# Side-chain replacements in a nanobody against an Acidobacteriota transglutaminase domain-containing protein

Target sequence: MSSRHRTWSVEERDVLRTLRRPEDVQRFVDELPYNREDGGETCRSPRRVLRDQTAQCFEAAVFAAAVFRFQGRRPLVLLLAAVRDEHHLLALFREKKDGGAWGAVGKSKFVGLRFRDPVYRTPRELAMSYFESYYNDDAEKTLRAISRPIDLSRVDGRNWERSEEDIWGVSEWIGLHAVRPLVTPSQARGLRRVEPVAFAQGLLPGQKHPPRERIQG

Starting nanobody, numbered sequentially like the target: QVQLVESGGGLVQAGGSLTLSCVASGRTISSLAVGWFRQAPGKEREFVAAISSSLGSTNYADSVKGRFTISRDDAKNTVYLQMNSLKPEETAVYYCAAVGPFGVIREDGYYAYWGQGTQVTVSS

All structures and outcomes below are unverified computer predictions, not measurements.

## Ile105Arg

Computed binding went up with Ile105Arg in CDR3. Isoleucine had made no steady contact, whereas the longer arginine reached target Leu176. Nearby, binder Arg106 traded hydrogen bonds to the target backbone at Leu176 and His177 for one at Gly175. The added reach probably helped, and this variant became the parent sequence.

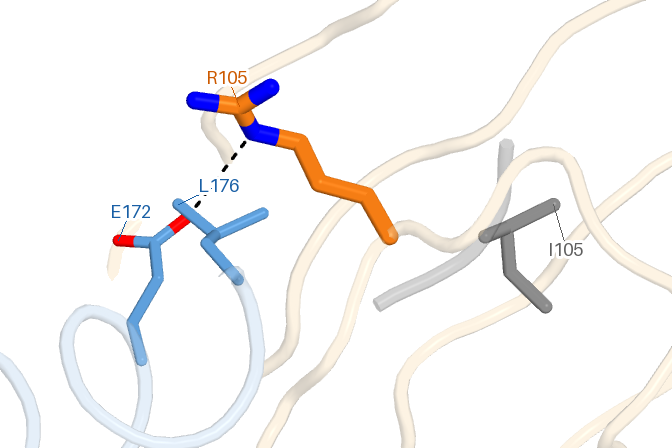
Ile105Arg near target Glu172 and Leu176, with the old side chain gray, the new one orange and target residues blue. Dashes in these pictures mark polar contacts in a single prediction; the discussion ignores those that don't recur across predictions.

## Pro101Phe + Tyr111Met

These CDR3 replacements raised computed binding again and were carried forward. Pro101 had touched target Gln216 and made a backbone hydrogen bond to Ser171. In a shifted pose, Phe101 instead packed against target Cys43, Gln56, Phe58 and Trp168, a partly aromatic surface suited to a ring. Met111 preserved tyrosine's backbone bond to target Arg84. The new packing is a plausible cause, although neither replacement was tested alone.

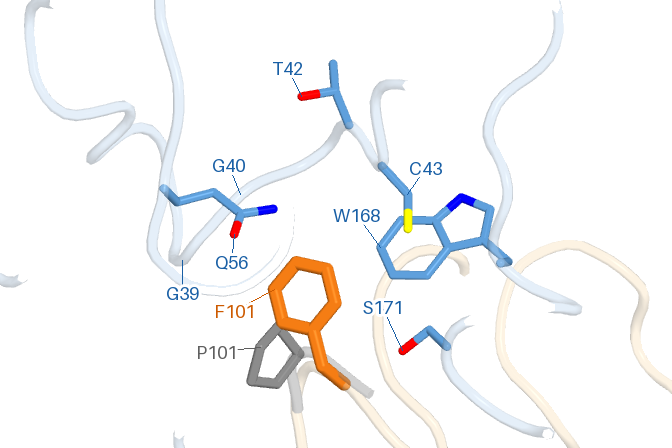
Pro101Phe among target Cys43, Gln56, Trp168 and Ser171.

## Phe102Asn + Ala112Asn

With Phe102Asn + Ala112Asn, computed binding fell sharply, and no reliable pose emerged. In the parent sequence, Phe102 lay against target Phe58, Leu79, His87, Leu89, Ser171 and Ile174, and Ala112 against Asp85 and Glu86. Small, polar asparagine would poorly fill the largely hydrophobic site of Phe102, but either replacement could have contributed.

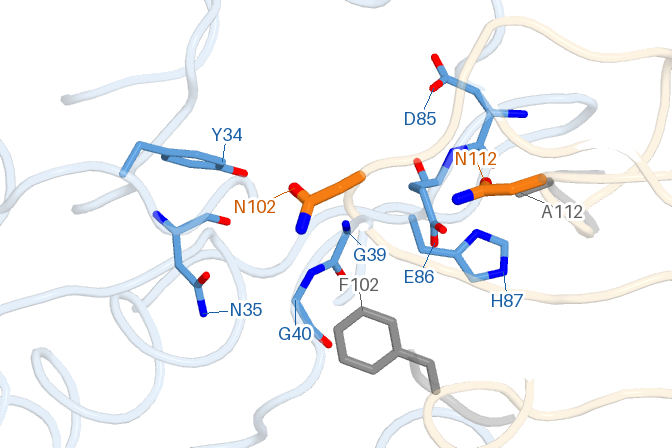
Phe102Asn + Ala112Asn laid onto the parent's pose, with target Asp85, Glu86 and His87.

## Phe102Val

Phe102Val alone sent computed binding far down. Of phenylalanine's target partners, valine retained only His87, and binder Phe101 lost target Cys43, Gln56 and Trp168. Hydrophobic character was apparently insufficient without the size to span this pocket and support the neighboring ring.

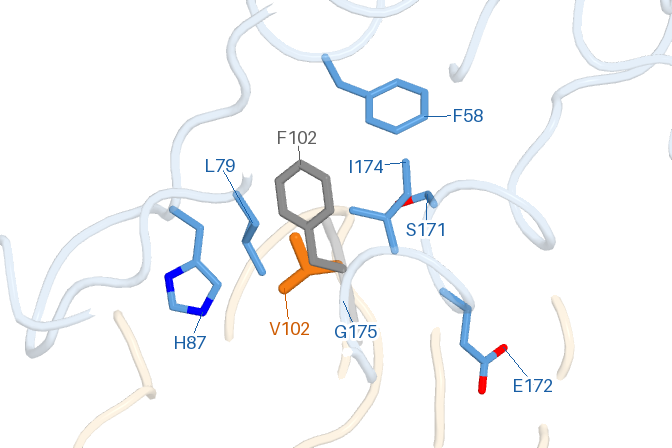
Phe102Val amid target Phe58, Leu79, His87 and Ile174.

## Ser57Ala

Computed binding held about level with Ser57Ala in CDR2. Serine had only grazed target Glu172, and alanine made no lasting contact, suggesting that the hydroxyl contributed little. The parent sequence stayed unchanged.

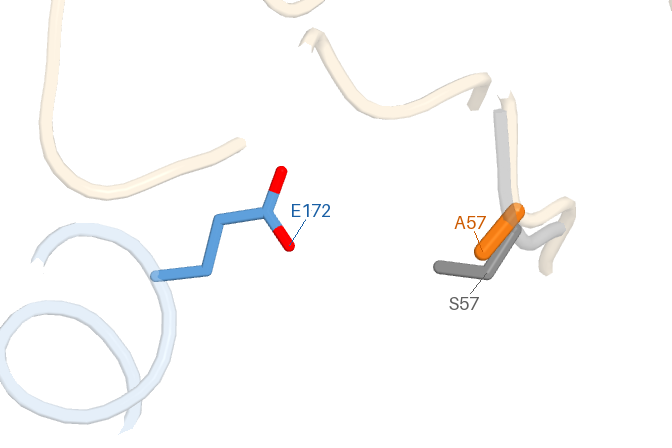
Ser57Ala beside target Glu172.

## Phe101Leu + Phe102Leu

Replacing both rings with leucine lowered computed binding. Leu101 kept target Phe58 and Trp168 but lost Cys43 and Gln56. Leu102 kept the backbone bond to target Ser171 and gained Gly175, but no longer reached Leu79 or Leu89. Leucine seemed a partial substitute, preserving hydrophobic packing over less of the surface.

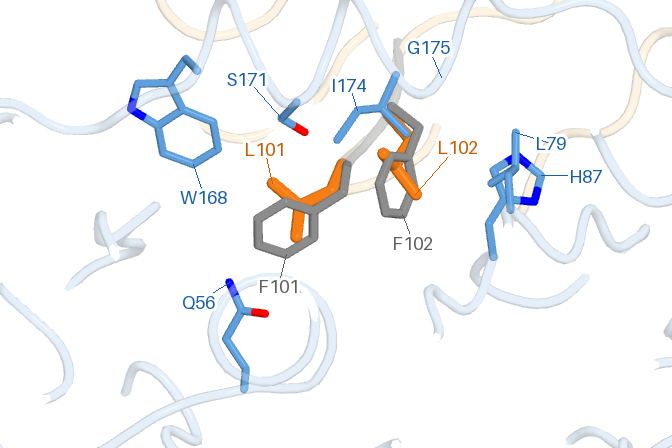
Phe101Leu + Phe102Leu near target Gln56, Leu79, His87 and Trp168.

## Phe102Trp + Tyr110Val

A large drop in computed binding followed Phe102Trp + Tyr110Val. Tryptophan retained most pocket contacts but lost target Ser171, including the hydrogen bond, and the pose shifted. Tyr110 had packed against target Val83 and Arg144 and made a backbone bond to His87, whereas valine touched only Ala81. An oversized ring at 102, an undersized side chain at 110, or both could explain the drop.

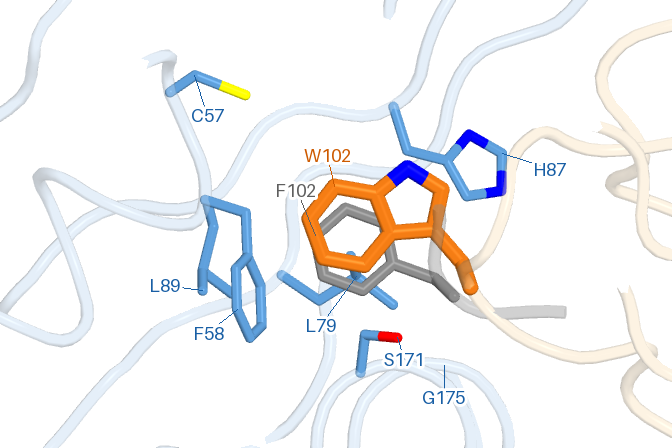
Phe102Trp among target Phe58, Leu79, Leu89 and Ser171.

## Tyr110Ile + Ala112Tyr

Computed binding went steeply down for Tyr110Ile + Ala112Tyr, leaving no dependable pose. Isoleucine removed the aromatic side chain that had met target Val83 and Arg144, while tyrosine added bulk where Ala112 had fitted against target Asp85 and Glu86. Lost packing and crowding were both possible.

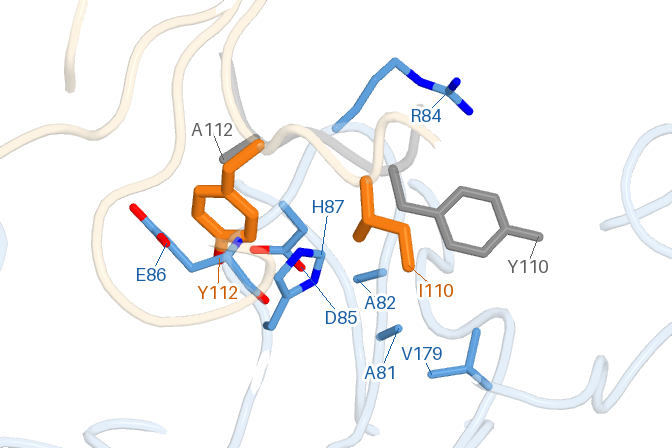
Tyr110Ile + Ala112Tyr laid onto the parent's pose, near target Ala81, Asp85, Glu86 and His87.

## Ala112Gly + Tyr113Phe

This pair also brought computed binding down substantially. Gly112 exchanged alanine's packing for backbone bonds to target Arg84 and Asp85. Phe113 still touched target Glu86 but lacked the hydroxyl for tyrosine's hydrogen bond to it. Binder Gly100 and Met111 lost their backbone bonds to target Glu86 and Arg84, respectively. Greater flexibility or the missing hydroxyl may have unsettled this polar network.

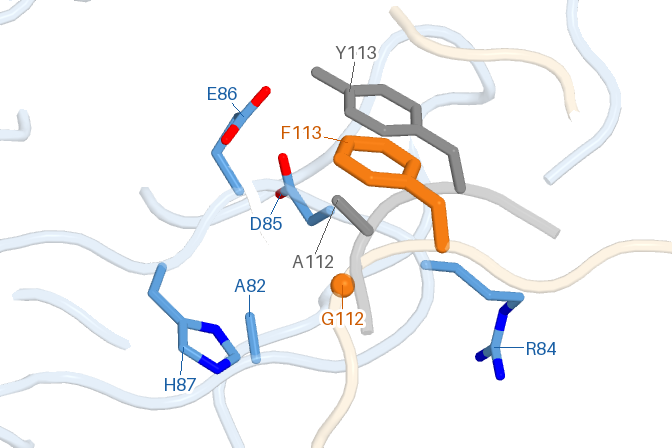
Ala112Gly + Tyr113Phe alongside target Arg84, Asp85 and Glu86.

## Gly100Ser + Asp108Asn

Computed binding rose with Gly100Ser + Asp108Asn, which became the parent sequence. Ser100 kept glycine's backbone bond to target Glu86 and added a side-chain hydrogen bond, a natural pairing of hydroxyl and carboxylate. Asp108 had brushed target Val179, and asparagine made no steady contact.

Elsewhere, binder Gly109 gained a backbone bond to target Arg84, and binder Tyr110 gained packing on Ala81 and His87, although binder Arg27 lost its salt bridge to Glu86. Serine offers the more direct explanation, but removing the charge at 108 may also have mattered.

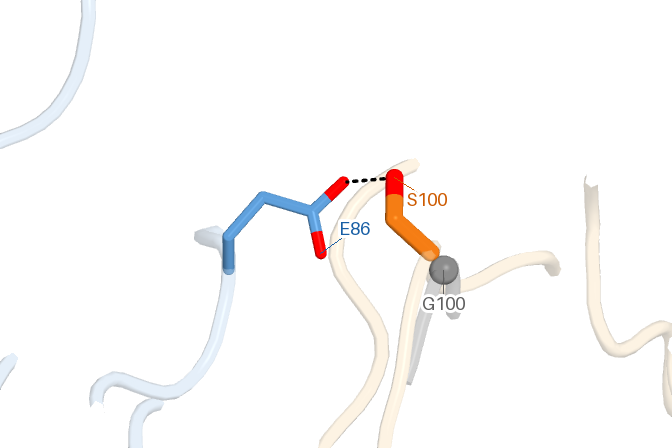
Gly100Ser next to target Glu86.

## Tyr110Phe

Tyr110Phe cut computed binding severely. Phenylalanine kept tyrosine's contacts with target Ala81, His87 and Ala145, but lost Ala82, Val83 and Arg144. The pose shifted, and binder Gly109 lost its bond to target Arg84. Since only a hydroxyl was removed, that group probably helped seat the ring, even though no hydrogen bond was assigned to it.

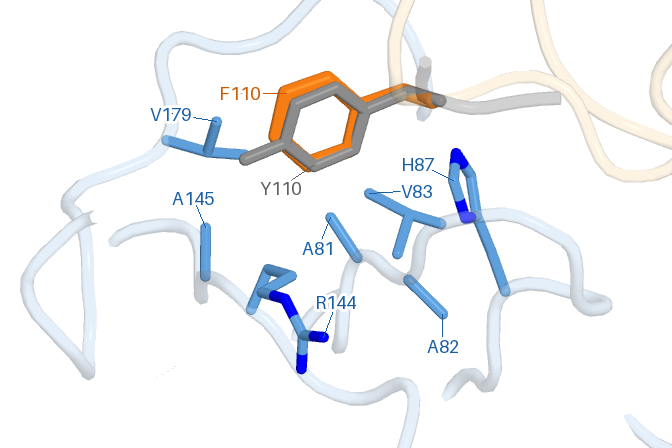
Tyr110Phe among target Ala81, Ala82, Val83, His87 and Arg144.

## Arg27Gln + Leu55Gly

Combining Arg27Gln in CDR1 with Leu55Gly in CDR2 drove computed binding far down, with no trustworthy pose. Arg27 had packed against target Gly39, and Leu55 had no stable contact. These sparse contacts did not explain the loss, which might reflect altered charge or loop shape.

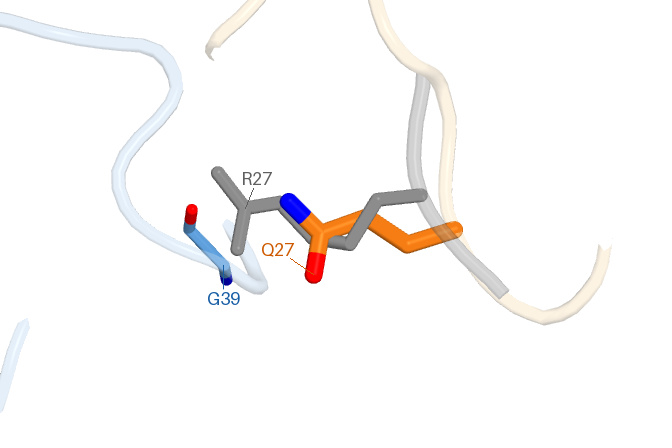
Arg27Gln laid onto the parent's pose near target Gly39.

## Glu107Ile

Computed binding dropped heavily with Glu107Ile in CDR3. Glutamate had scarcely touched target Val179, while isoleucine packed against target His87 in a shifted pose. Binder Arg105 lost its hydrogen bonds to the target backbone at Gly175 and His177, along with its packing on Val179. The new hydrophobic contact may have drawn the loop out of a better arrangement.

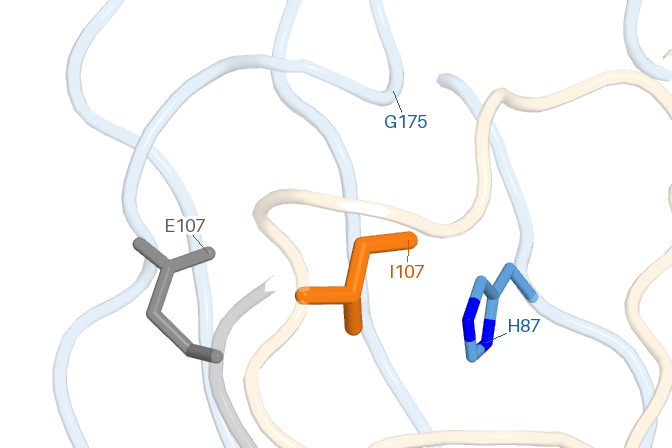
Glu107Ile near target His87 and Gly175, with the parent laid onto the new pose.

## Phe101Ile + Tyr113Glu

The Phe101Ile + Tyr113Glu variant showed a large fall in computed binding and could not be reliably positioned. Isoleucine removed the ring that had covered target Cys43, Gln56, Phe58 and Trp168. Glutamate put a negative charge where tyrosine had hydrogen-bonded to target Glu86. Poorer packing and repulsion were plausible but could not be separated.

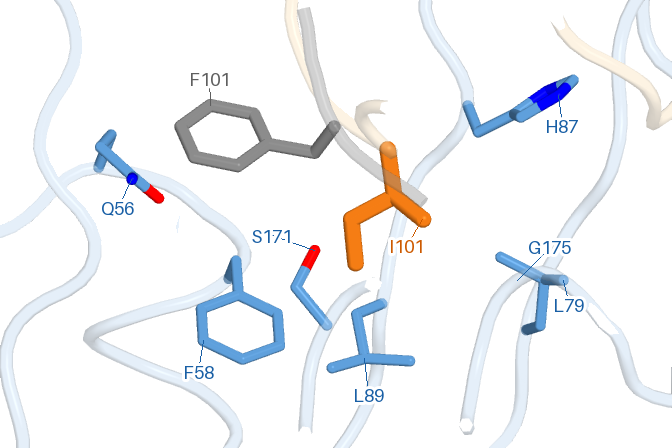
Phe101Ile with target Gln56, Phe58 and His87.

## Ser31Met + Gly103Leu

Computed binding declined steeply with Ser31Met + Gly103Leu. In CDR1, Met31 extended serine's contact with target Glu41 to Thr42 and Trp168. Leu103 packed against target Glu172 and Leu176, where glycine had only skimmed Glu172. However, binder Phe102 and Gly109 lost their backbone bonds to target Ser171 and Arg84, respectively. The added bulk may have displaced CDR3, outweighing the extra packing.

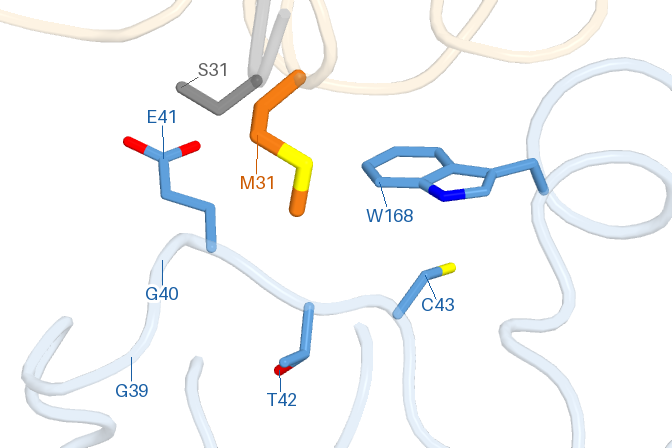
Ser31Met near target Glu41, Thr42 and Trp168.

## Arg27Ile + Tyr110Leu

Arg27Ile + Tyr110Leu left computed binding much lower and the pose unresolved. The variant replaced both the arginine touching target Gly39 and the tyrosine covering target Ala81 to Val83, His87, Arg144 and Ala145. Leucine lacks tyrosine's ring and hydroxyl, which fits the earlier sensitivity at 110, though position 27 may have shared responsibility.

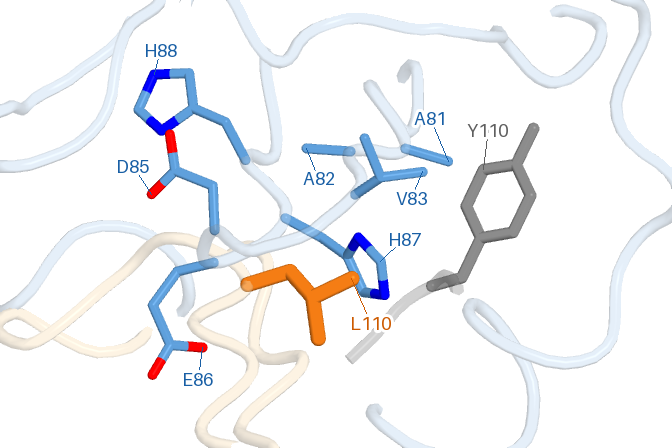
Tyr110Leu laid onto the parent's pose, near target Ala81, Val83 and His87.

## Val99Met

Val99Met in CDR3 made little difference to computed binding and was not retained. The longer methionine packed against target Glu86 and His87, which valine had only brushed. Extra nonpolar contact with these polar residues apparently offered little.

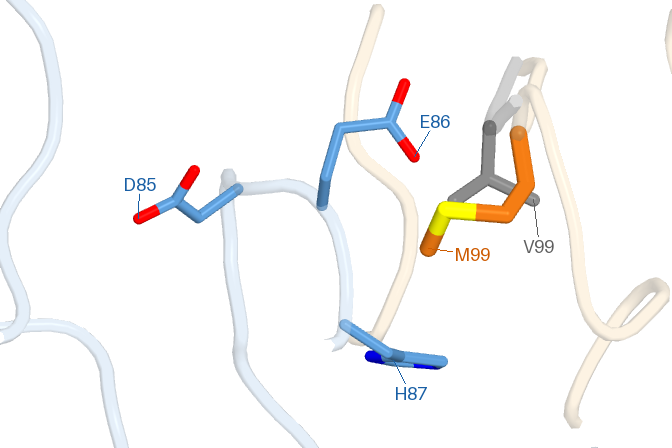
Val99Met beside target Glu86 and His87.

## The resulting design

The best design combined Gly100Ser, Pro101Phe, Ile105Arg, Asp108Asn and Tyr111Met. Its computed binding was far above that of the starting nanobody, and its interface was predicted with confidence.

Final sequence: QVQLVESGGGLVQAGGSLTLSCVASGRTISSLAVGWFRQAPGKEREFVAAISSSLGSTNYADSVKGRFTISRDDAKNTVYLQMNSLKPEETAVYYCAAVSFFGVRRENGYMAYWGQGTQVTVSS

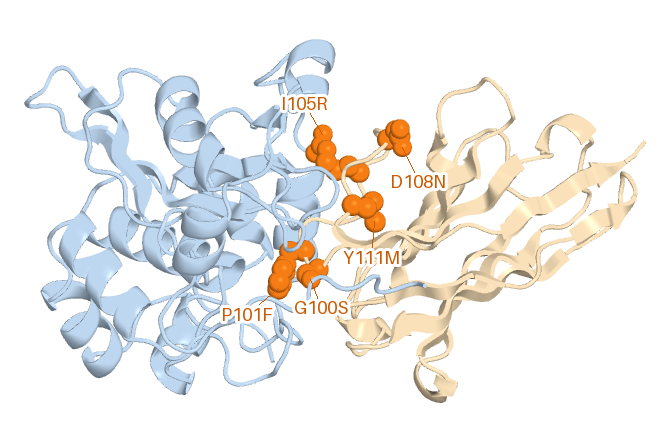
The final complex, with the target pale blue, the binder pale orange and side chains that differ from the start as orange spheres.

## What this target wants from a binder

The predictions favor an interface carried by CDR3 and anchored by aromatic side chains. Binder Phe101 covers target Phe58 and Trp168, Phe102 fills the pocket lined by Phe58, Leu79, Leu89 and Ile174, and Tyr110 lies against Ala81 to Val83, His87 and Arg144. The evidence is clearest at 102, where valine was a poor substitute, and at 110, where even phenylalanine was.

Around these anchors, the predictions favor hydroxyls from binder Ser100 and Tyr113 directed at target Glu86, and Arg105 reaching the target backbone at Gly175 and His177. They also favor preserving the backbone bonds from binder positions 109 and 111 to target Arg84.

They argue against shrinking the anchors or putting a hydrophobic residue such as isoleucine at 107. On evidence from paired replacements only, they also favor keeping Arg27, Ser31, Leu55, Gly103 and Ala112. Binder positions 57 and 99 tolerated modest changes, but extra contacts were no guarantee of higher computed binding, especially when existing hydrogen bonds were lost.